The starting design is a nanobody modelled against a nucleotidyltransferase domain-containing protein from Geosporobacter subterraneus, where it lies across a helical face and the neighbouring strands and loops.

Target: MMNNSENKPISKELNQYQTIPLIIDVIIKQVDPQKIILFGSCAKRYISKNSDIDLCVVIDEIQSPKHKRKMKISLLEKLLQITEHEVDILICSKEEWEKNHKDKSTFIGKIAGEGELIYGR

Starting nanobody: QVQLQESGGGLVQAGGSLRLSCAASRSSSTILMMNWYRQPPGMQRELVATIILDHFFFYADSVKGRFTISRDRARNTVYLQMNSLKPEDTGVYYCNAYITDGERGTLQKYWGQGTQVTVSS

This is the structural model for those sequences.
């Protein structure tokens, strides 16, 4: 029964949580990431109504800084169509991740230490 | 195709406990969100508990403190531990999952066939 009973939310907060799978799906389709790491305040047990969603998206290769910037802009434009939540996306290459993820003095290393792996291939 | 199979339902006396399981048939897919719903006799299906990305948890007010949702990634199974059961908890319990399926991951929604829970006084 997918009609009114399943579209009838128990609370407004639950509807907000149900957009997270849609956000991840957009990212997977758009950039085919190696992994996605959730970090920041939303890496805690519960998400608040106004929490930003901070994601680190690791991709196989970045051809140039312009390629990275264009990819991020295109991704954020699509996410605006599906959610009003602020979604902050850091894109890095597999090479940058492997180089830095164990070094807590780097931003990537802090993400690796604080974050939660939520998608990987 | 992914199939969800619920188990663990049955007849139990008020105050008792049951543990429901929902096993996904294929493990190559990524489960982004799992939900437990219930449908009491002659009533609409209602959301009971949600787990998103093994990180965010939600419970309906009527079960908060008594029910616990959890996931075993190795067994590709989601559980609903139901304690201090009441006659009002009687109904058919359904699991529901949002899964990225296939090589590039297309978001799909799957439902189990349901398991009966009957709580007698």
């Amino acid at each position: 029964m997918m009609n009114n009973s399943e579209n009838k939310p128990i609370s407004k907060e639950l509807n907000q949580y149900q957009t997270i799978p849609l956000i991840i799906d957009v990212i997977i389709k758009q950039v085919d990431p190696q992994k996605i790491i959730l970090f920041g305040s939303c890496a805690k047990r519960y998400i608040s109504k106004n929490s930003d969603i901070d994601l680190c998206v690791v991709i196989d290769e970045i051809q140039s800084p312009k390629h990275k910037r264009k990819m991020k802009i295109s991704l954020l434009e699509k996410l605006l169509q599906i959610t009003e939540h602020e979604v902050d996306i850091l894109i890095c290459s597999k090479e940058e991740w492997e180089k830095n993820h164990k070094d807590k003095s780097t931003f990537i290393g802090k993400i690796a230490g604080e974050g939660e792996l939520i998608y990987g291939r | 195709q992914v199939q969800l199979q619920e188990s663990g339902g049955g007849l139990v006396q008020a105050g008792g406990s049951l543990r429901l399981s929902c096993a996904a048939s294929r493990s190559s897919s990524t489960i982004l969100m799992m939900n437990w719903y219930r449908q009491p006799p002659g009533m609409q299906r209602e959301l009971v508990a949600t787990i998103i990305l093994d990180h965010f948890f939600f419970y309906a007010d009527s079960v908060k403190g008594r029910f616990t949702i959890s996931r075993d990634r190795a067994r590709n199974t989601v559980y609903l531990q139901m304690n201090s059961l009441k006659p009002e908890d009687t109904g058919v319990y359904y699991c529901n999952a949002y899964i990225t399926d296939g090589e590039r991951g297309t978001l799909q929604k799957y439902w189990g066939q349901g398991t009966q829970v009957t709580v007698s006084s």

Numbering is sequential along each chain. The binder's CDR1 residues Leu32 and Met33 and CDR3 residue Leu107 gather around target Pro21. In CDR2, Ile52, Leu53 and Phe56 cover a largely hydrophobic patch that includes target Tyr17, Ile20, Leu38 and Ile118. All structures and binding outcomes here come from computation, not experiment.

Binder Phe57, in CDR2, rests against target Tyr46. What does Phe57Thr do?

Prediction: Predicted binding is about the same, and the starting design remains the current lead. The variant cannot be placed reliably, so its contacts offer no explanation.

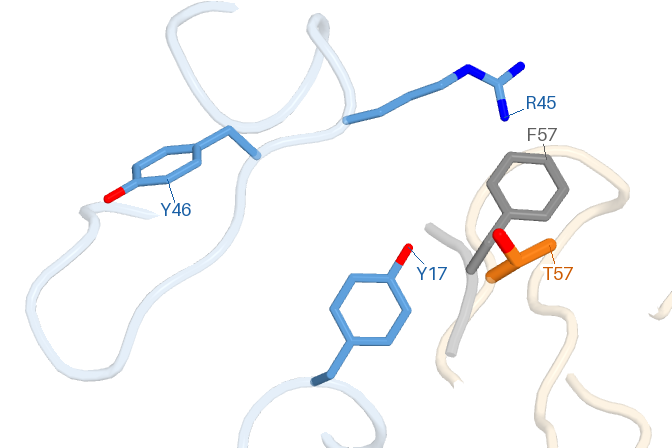
Phe57Thr near target Tyr17, Arg45 and Tyr46, with the old side chain gray, the new one orange and target residues blue. Here and below, any dashes link polar atoms that lie close in one sampled model; only those that persist from model to model count as bonds in the text.

Binder Leu53 lies against Ile118 on a target strand. How does Leu53Lys fare?

Prediction: This variant is a poorer predicted binder, with no dependable pose. A charged amine probably suits the nonpolar isoleucine less well than leucine does.

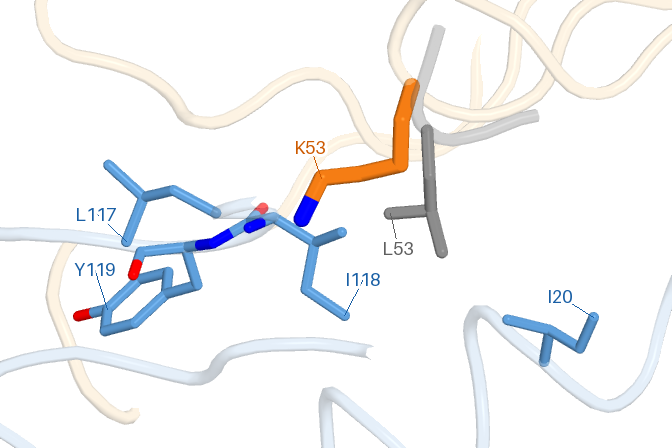
Leu53Lys, overlaid on the earlier pose, near target Ile20, Leu117, Ile118 and Tyr119.

Binder His55 contacts target Leu38 and Ala43 and hydrogen-bonds to the backbone of Cys42, Ala43 and Lys44. What follows from His55Ser?

Prediction: Predicted binding is far stronger, and this becomes the current lead. The nanobody shifts, and Ser55 makes a hydrogen bond to target Glu116 and a backbone hydrogen bond to Arg45. Binder Leu32 and Thr50 gain contacts with target Asp25 and Leu14, respectively. The smaller side chain may let CDR2 settle more comfortably.

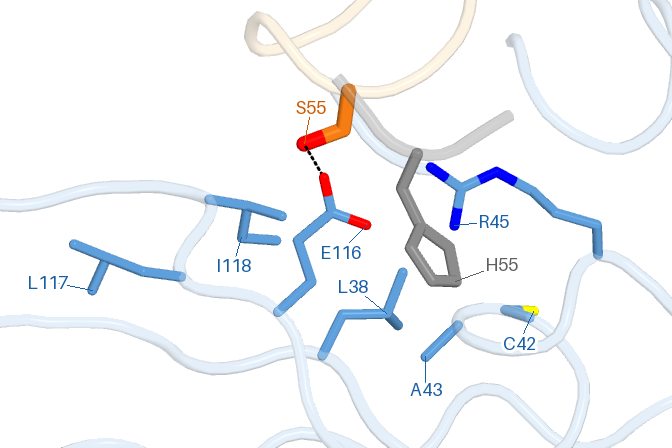
His55Ser among target Leu38, Cys42, Ala43, Arg45 and Glu116.

Binder Ile52 now sits against target Tyr17 and Pro21. What happens with Ile52Arg?

Prediction: The variant is expected to be a far weaker binder, and its placement is uncertain. These rings likely offer a long, charged side chain little room or compensation for lost water.

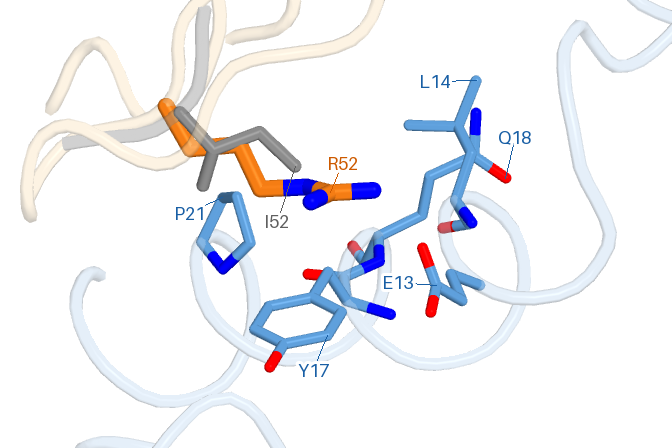
Ile52Arg, overlaid on the earlier pose, near target Leu14, Tyr17, Gln18 and Pro21.

Binder Phe56 contacts target Tyr17, Leu38 and Arg45, while Gly105 in CDR3 grazes target Asp25, Val26 and Lys29. What do Phe56His and Gly105Leu do together?

Prediction: Predicted binding is far weaker, and no reliable pose emerges. Histidine may be too polar for this patch, but neither mutation is tested alone.

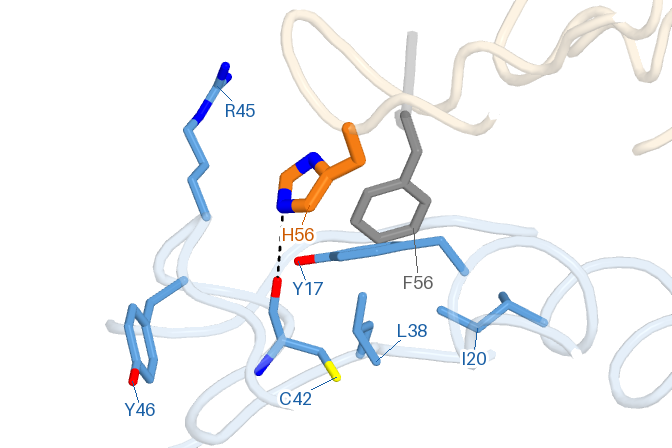
Phe56His near target Tyr17, Ile20, Leu38 and Arg45.

Binder Thr106 makes a backbone hydrogen bond to target Lys29. What if Thr106Ala is paired with Phe56Tyr, which adds a hydroxyl to the ring beside target Leu38?

Prediction: The pair gives a far poorer predicted binder, again without a trustworthy pose. Burying the hydroxyl could be costly, although the change at 106 may also contribute.

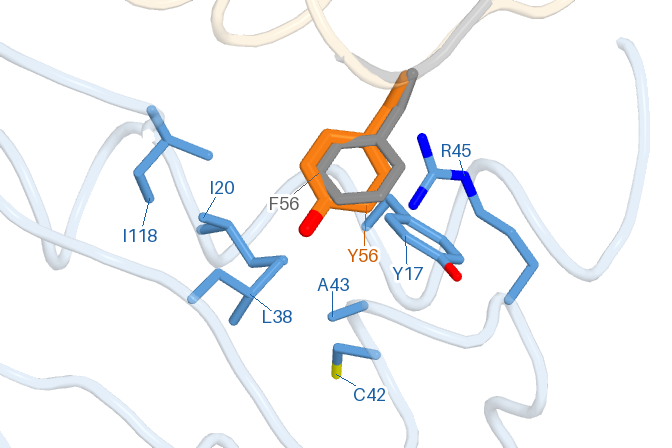
Phe56Tyr, overlaid on the earlier pose, near target Tyr17, Leu38, Cys42 and Arg45.

Binder Leu107 leans on target Pro21, Leu22 and Asp25. How does Leu107Val compare?

Prediction: Predicted binding is far weaker. Val107 only brushes target Asp25, the pose moves, and binder Ser55 loses its hydrogen bonds to target Arg45 and Glu116. In this lead, valine seems too short to hold the same position on the helix.

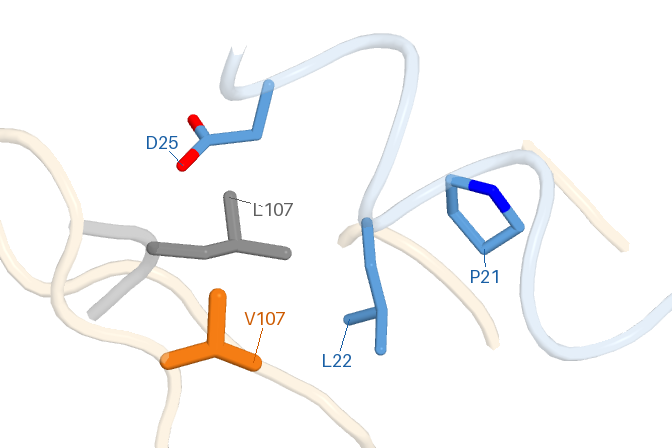
Leu107Val beside target Pro21, Leu22 and Asp25.

Binder Gly105 has no side chain and only skims the target around Asp25 and Lys29. What comes of Gly105Arg?

Prediction: This is a better predicted binder and becomes the current lead, keeping Ser55. In a shifted pose, Arg105 forms a salt bridge with target Asp32 and lies against target Arg121. The salt bridge and added contact plausibly outweigh the repulsion between the arginines, and between binder Asp54 and target Glu116, which are now close.

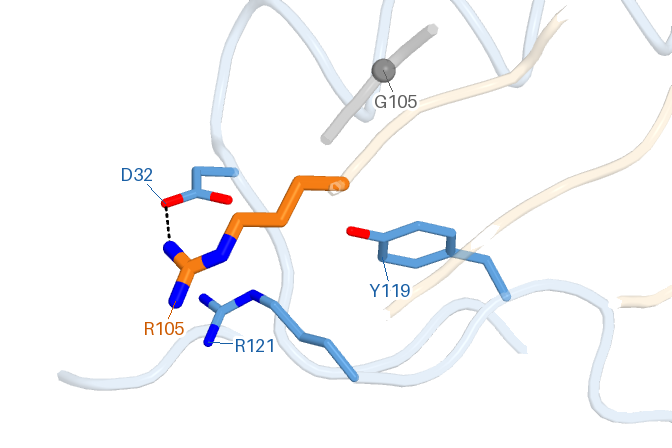
Gly105Arg near target Asp32, Tyr119 and Arg121, with the old binder overlaid on the new pose.

Binder Phe57 now has no consistent contact with the target. What does Phe57Thr do in this setting?

Prediction: It is expected to be a weaker binder. Thr57 likewise has no lasting contact. Binder Ser55 gains a hydrogen bond to target Arg45, and framework Arg73 loses contact with target Glu116. These changes do not clearly explain the result, which may reflect loop shape.

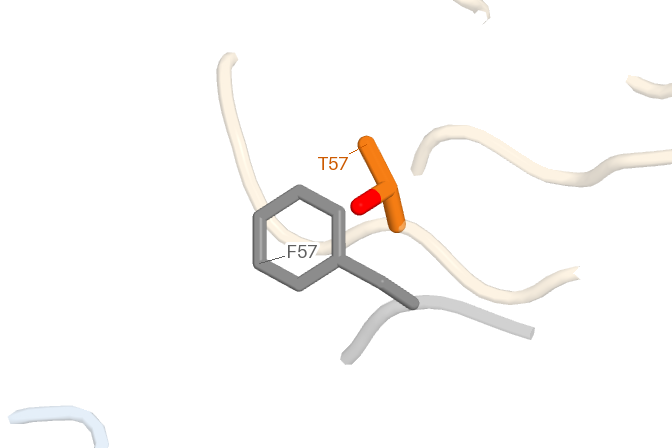
Phe57Thr, with no target residue close enough to be drawn.

Binder Phe56 now touches target Tyr17 and Ile47, while binder Phe58 just reaches target Glu13. What is the effect of Phe56Leu with Phe58Ala?

Prediction: Predicted binding is stronger, and both mutations join the current lead. The pose adjusts so that Leu56 meets target Tyr17, Cys42, Arg45 and Ile47, and Ala58 meets Glu13, Leu14 and Tyr17. Binder Asn35 gains a hydrogen bond to target Gln18, and framework Leu47 settles against target Leu14 and Gln18. Less bulk may allow a closer approach to the helix, though the credit cannot be divided between the mutations.

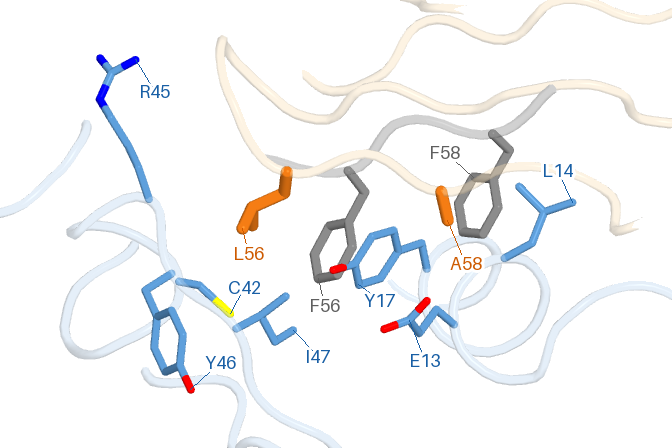
Phe56Leu and Phe58Ala near target Glu13, Leu14, Tyr17, Cys42, Arg45 and Ile47.

In this lead, binder Leu107 covers target Pro21 and Ile24. How does Leu107Val fare here?

Prediction: Predicted binding is essentially unchanged, so the lead keeps leucine. Val107 contacts target Ile24 and Asp25 and makes a backbone hydrogen bond to Asp25. The altered pose apparently offers valine compensating contacts that it lacks in the earlier lead.

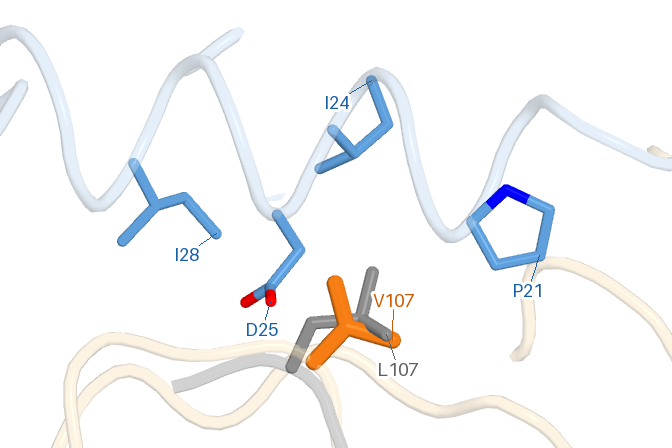
Leu107Val beside target Pro21, Ile24, Asp25 and Ile28.

Binder Thr106 lightly touches target Ile28 and Tyr119. What if Thr106Ser accompanies Leu107Val?

Prediction: The variant is a comparable predicted binder and is not carried forward. Ser106 stays peripheral, while Val107 contacts target Pro21, Ile24 and Asp25, again with the backbone hydrogen bond. The pose shifts, and binder Leu47 trades target Leu14 for Ile10. Gains and losses seem to balance.

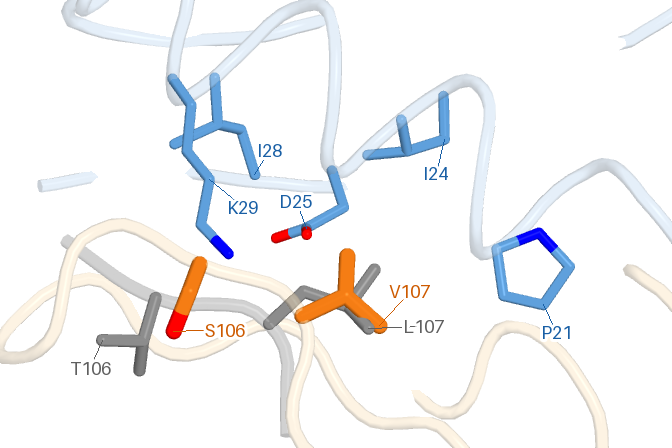
Thr106Ser and Leu107Val near target Pro21, Ile24, Asp25, Ile28 and Lys29.

Binder Ser55 now rests against target Arg45. What does removing its hydroxyl with Ser55Ala do?

Prediction: Predicted binding holds level, and serine stays. Ala55 keeps the Arg45 contact, suggesting that small size matters more than the hydroxyl in this lead.

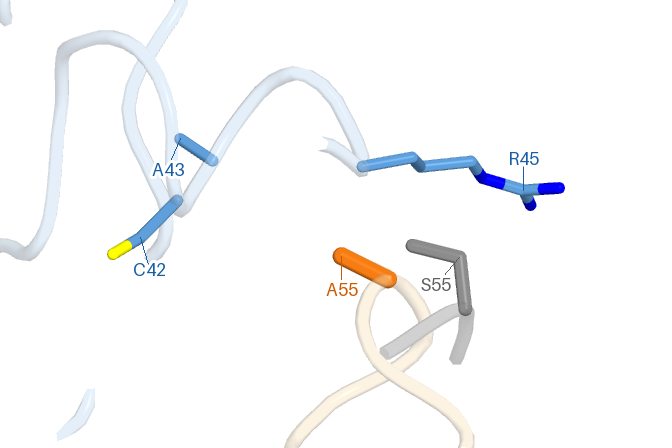
Ser55Ala beside target Cys42, Ala43 and Arg45.

Binder Thr100, in CDR3, hydrogen-bonds to the backbone of target Ile118 and touches Tyr119. What happens when Thr100Ile is combined with Leu107Val?

Prediction: The result is a poorer predicted binder. Ile100 contacts both target residues but loses the hydrogen bond, and binder Arg105 loses contact with target Arg121. Since Leu107Val alone is neutral in this lead, the missing threonine hydroxyl is the likely cause.

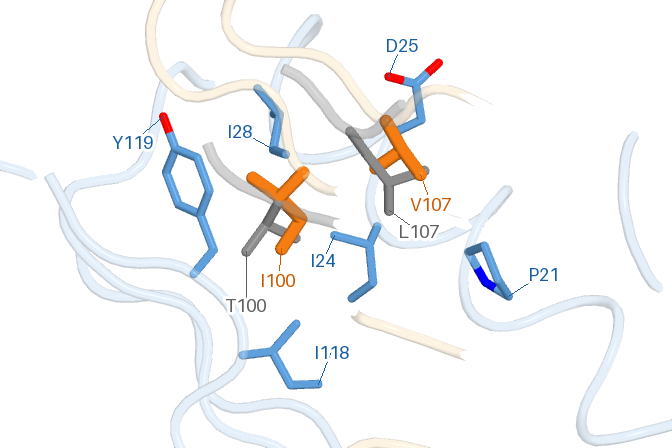
Thr100Ile and Leu107Val near target Pro21, Ile24, Asp25, Ile118 and Tyr119.

What about Leu107Lys, replacing the binder leucine that lies over target Pro21 and Ile24?

Prediction: This variant is expected to be a far weaker binder and cannot be positioned with confidence. Lysine probably brings a charge onto a surface that favors hydrocarbon.

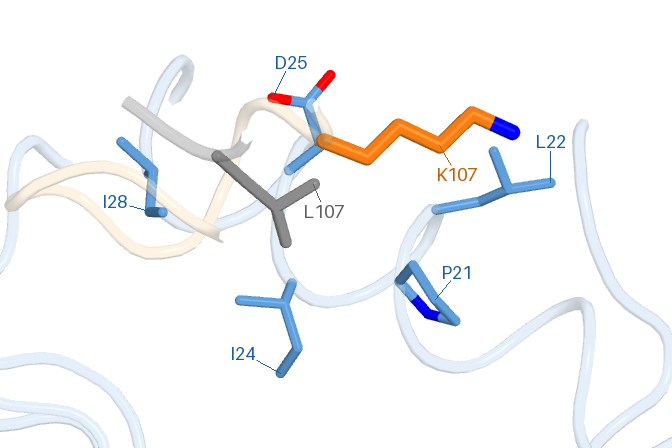
Leu107Lys, overlaid on the earlier pose, near target Pro21, Leu22, Ile24 and Asp25.

Binder Ile52 contacts target Tyr17, and binder Tyr59 makes a backbone hydrogen bond to target Ser11. How do Ile52Leu and Tyr59Phe fare together?

Prediction: Predicted binding is much the same, and the lead is unchanged. Leu52 touches target Tyr17 and Ile20, while Phe59 loses the hydrogen bond and only grazes Ser11 and Leu14. Both mutations may be tolerated, or their effects may cancel.

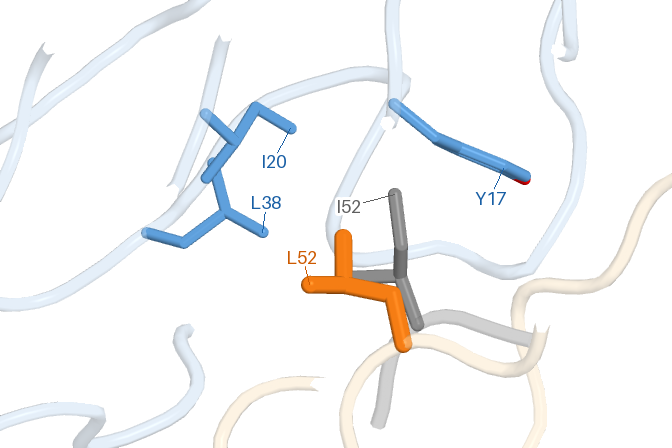
Ile52Leu near target Tyr17, Ile20 and Leu38.

The best design overall carries His55Ser, Phe56Leu, Phe58Ala and Gly105Arg. It is a far better predicted binder than the start, and its interface is modelled with confidence.

Final nanobody: QVQLQESGGGLVQAGGSLRLSCAASRSSSTILMMNWYRQPPGMQRELVATIILDSLFAYADSVKGRFTISRDRARNTVYLQMNSLKPEDTGVYYCNAYITDGERRTLQKYWGQGTQVTVSS

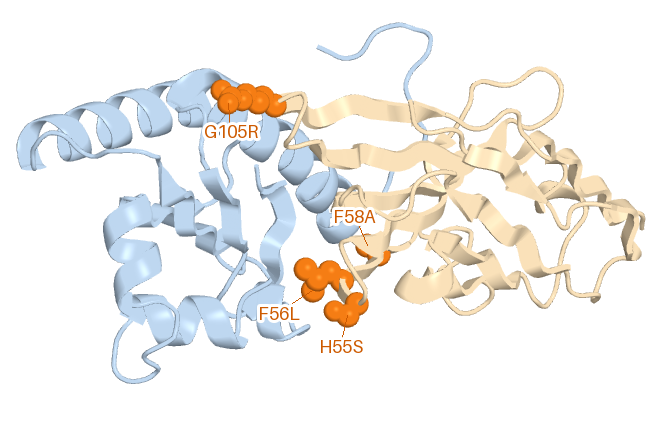
The final complex, with the target pale blue, the binder pale orange and side chains that differ from the start as orange spheres.

Against this target, the predictions favor a nonpolar centre: binder Leu32, Met33, Ile52 and Leu107 over the helical face bearing target Tyr17, Pro21 and Ile24. In CDR2 they favor a small residue at 55, serine or alanine, and leucine at 56 paired with alanine at 58. Polar contacts surround this centre. Binder Thr100 bonds to the backbone of target Ile118, and binder Arg105 pairs with target Asp32. The final model also links binder Asn35 and Thr50 to target Gln18, and framework Glu46 and Arg73 to target Lys8 and Glu116, respectively, though no variant tests these positions.

The predictions argue against long, positively charged side chains at binder positions 52, 53 and 107 and, less certainly, against polar rings at 56. They favor keeping the hydroxyl at 100, and keeping Phe57 even without a steady target contact. Leucine is the safer choice at 107, since tolerance of valine depends on the rest of the design.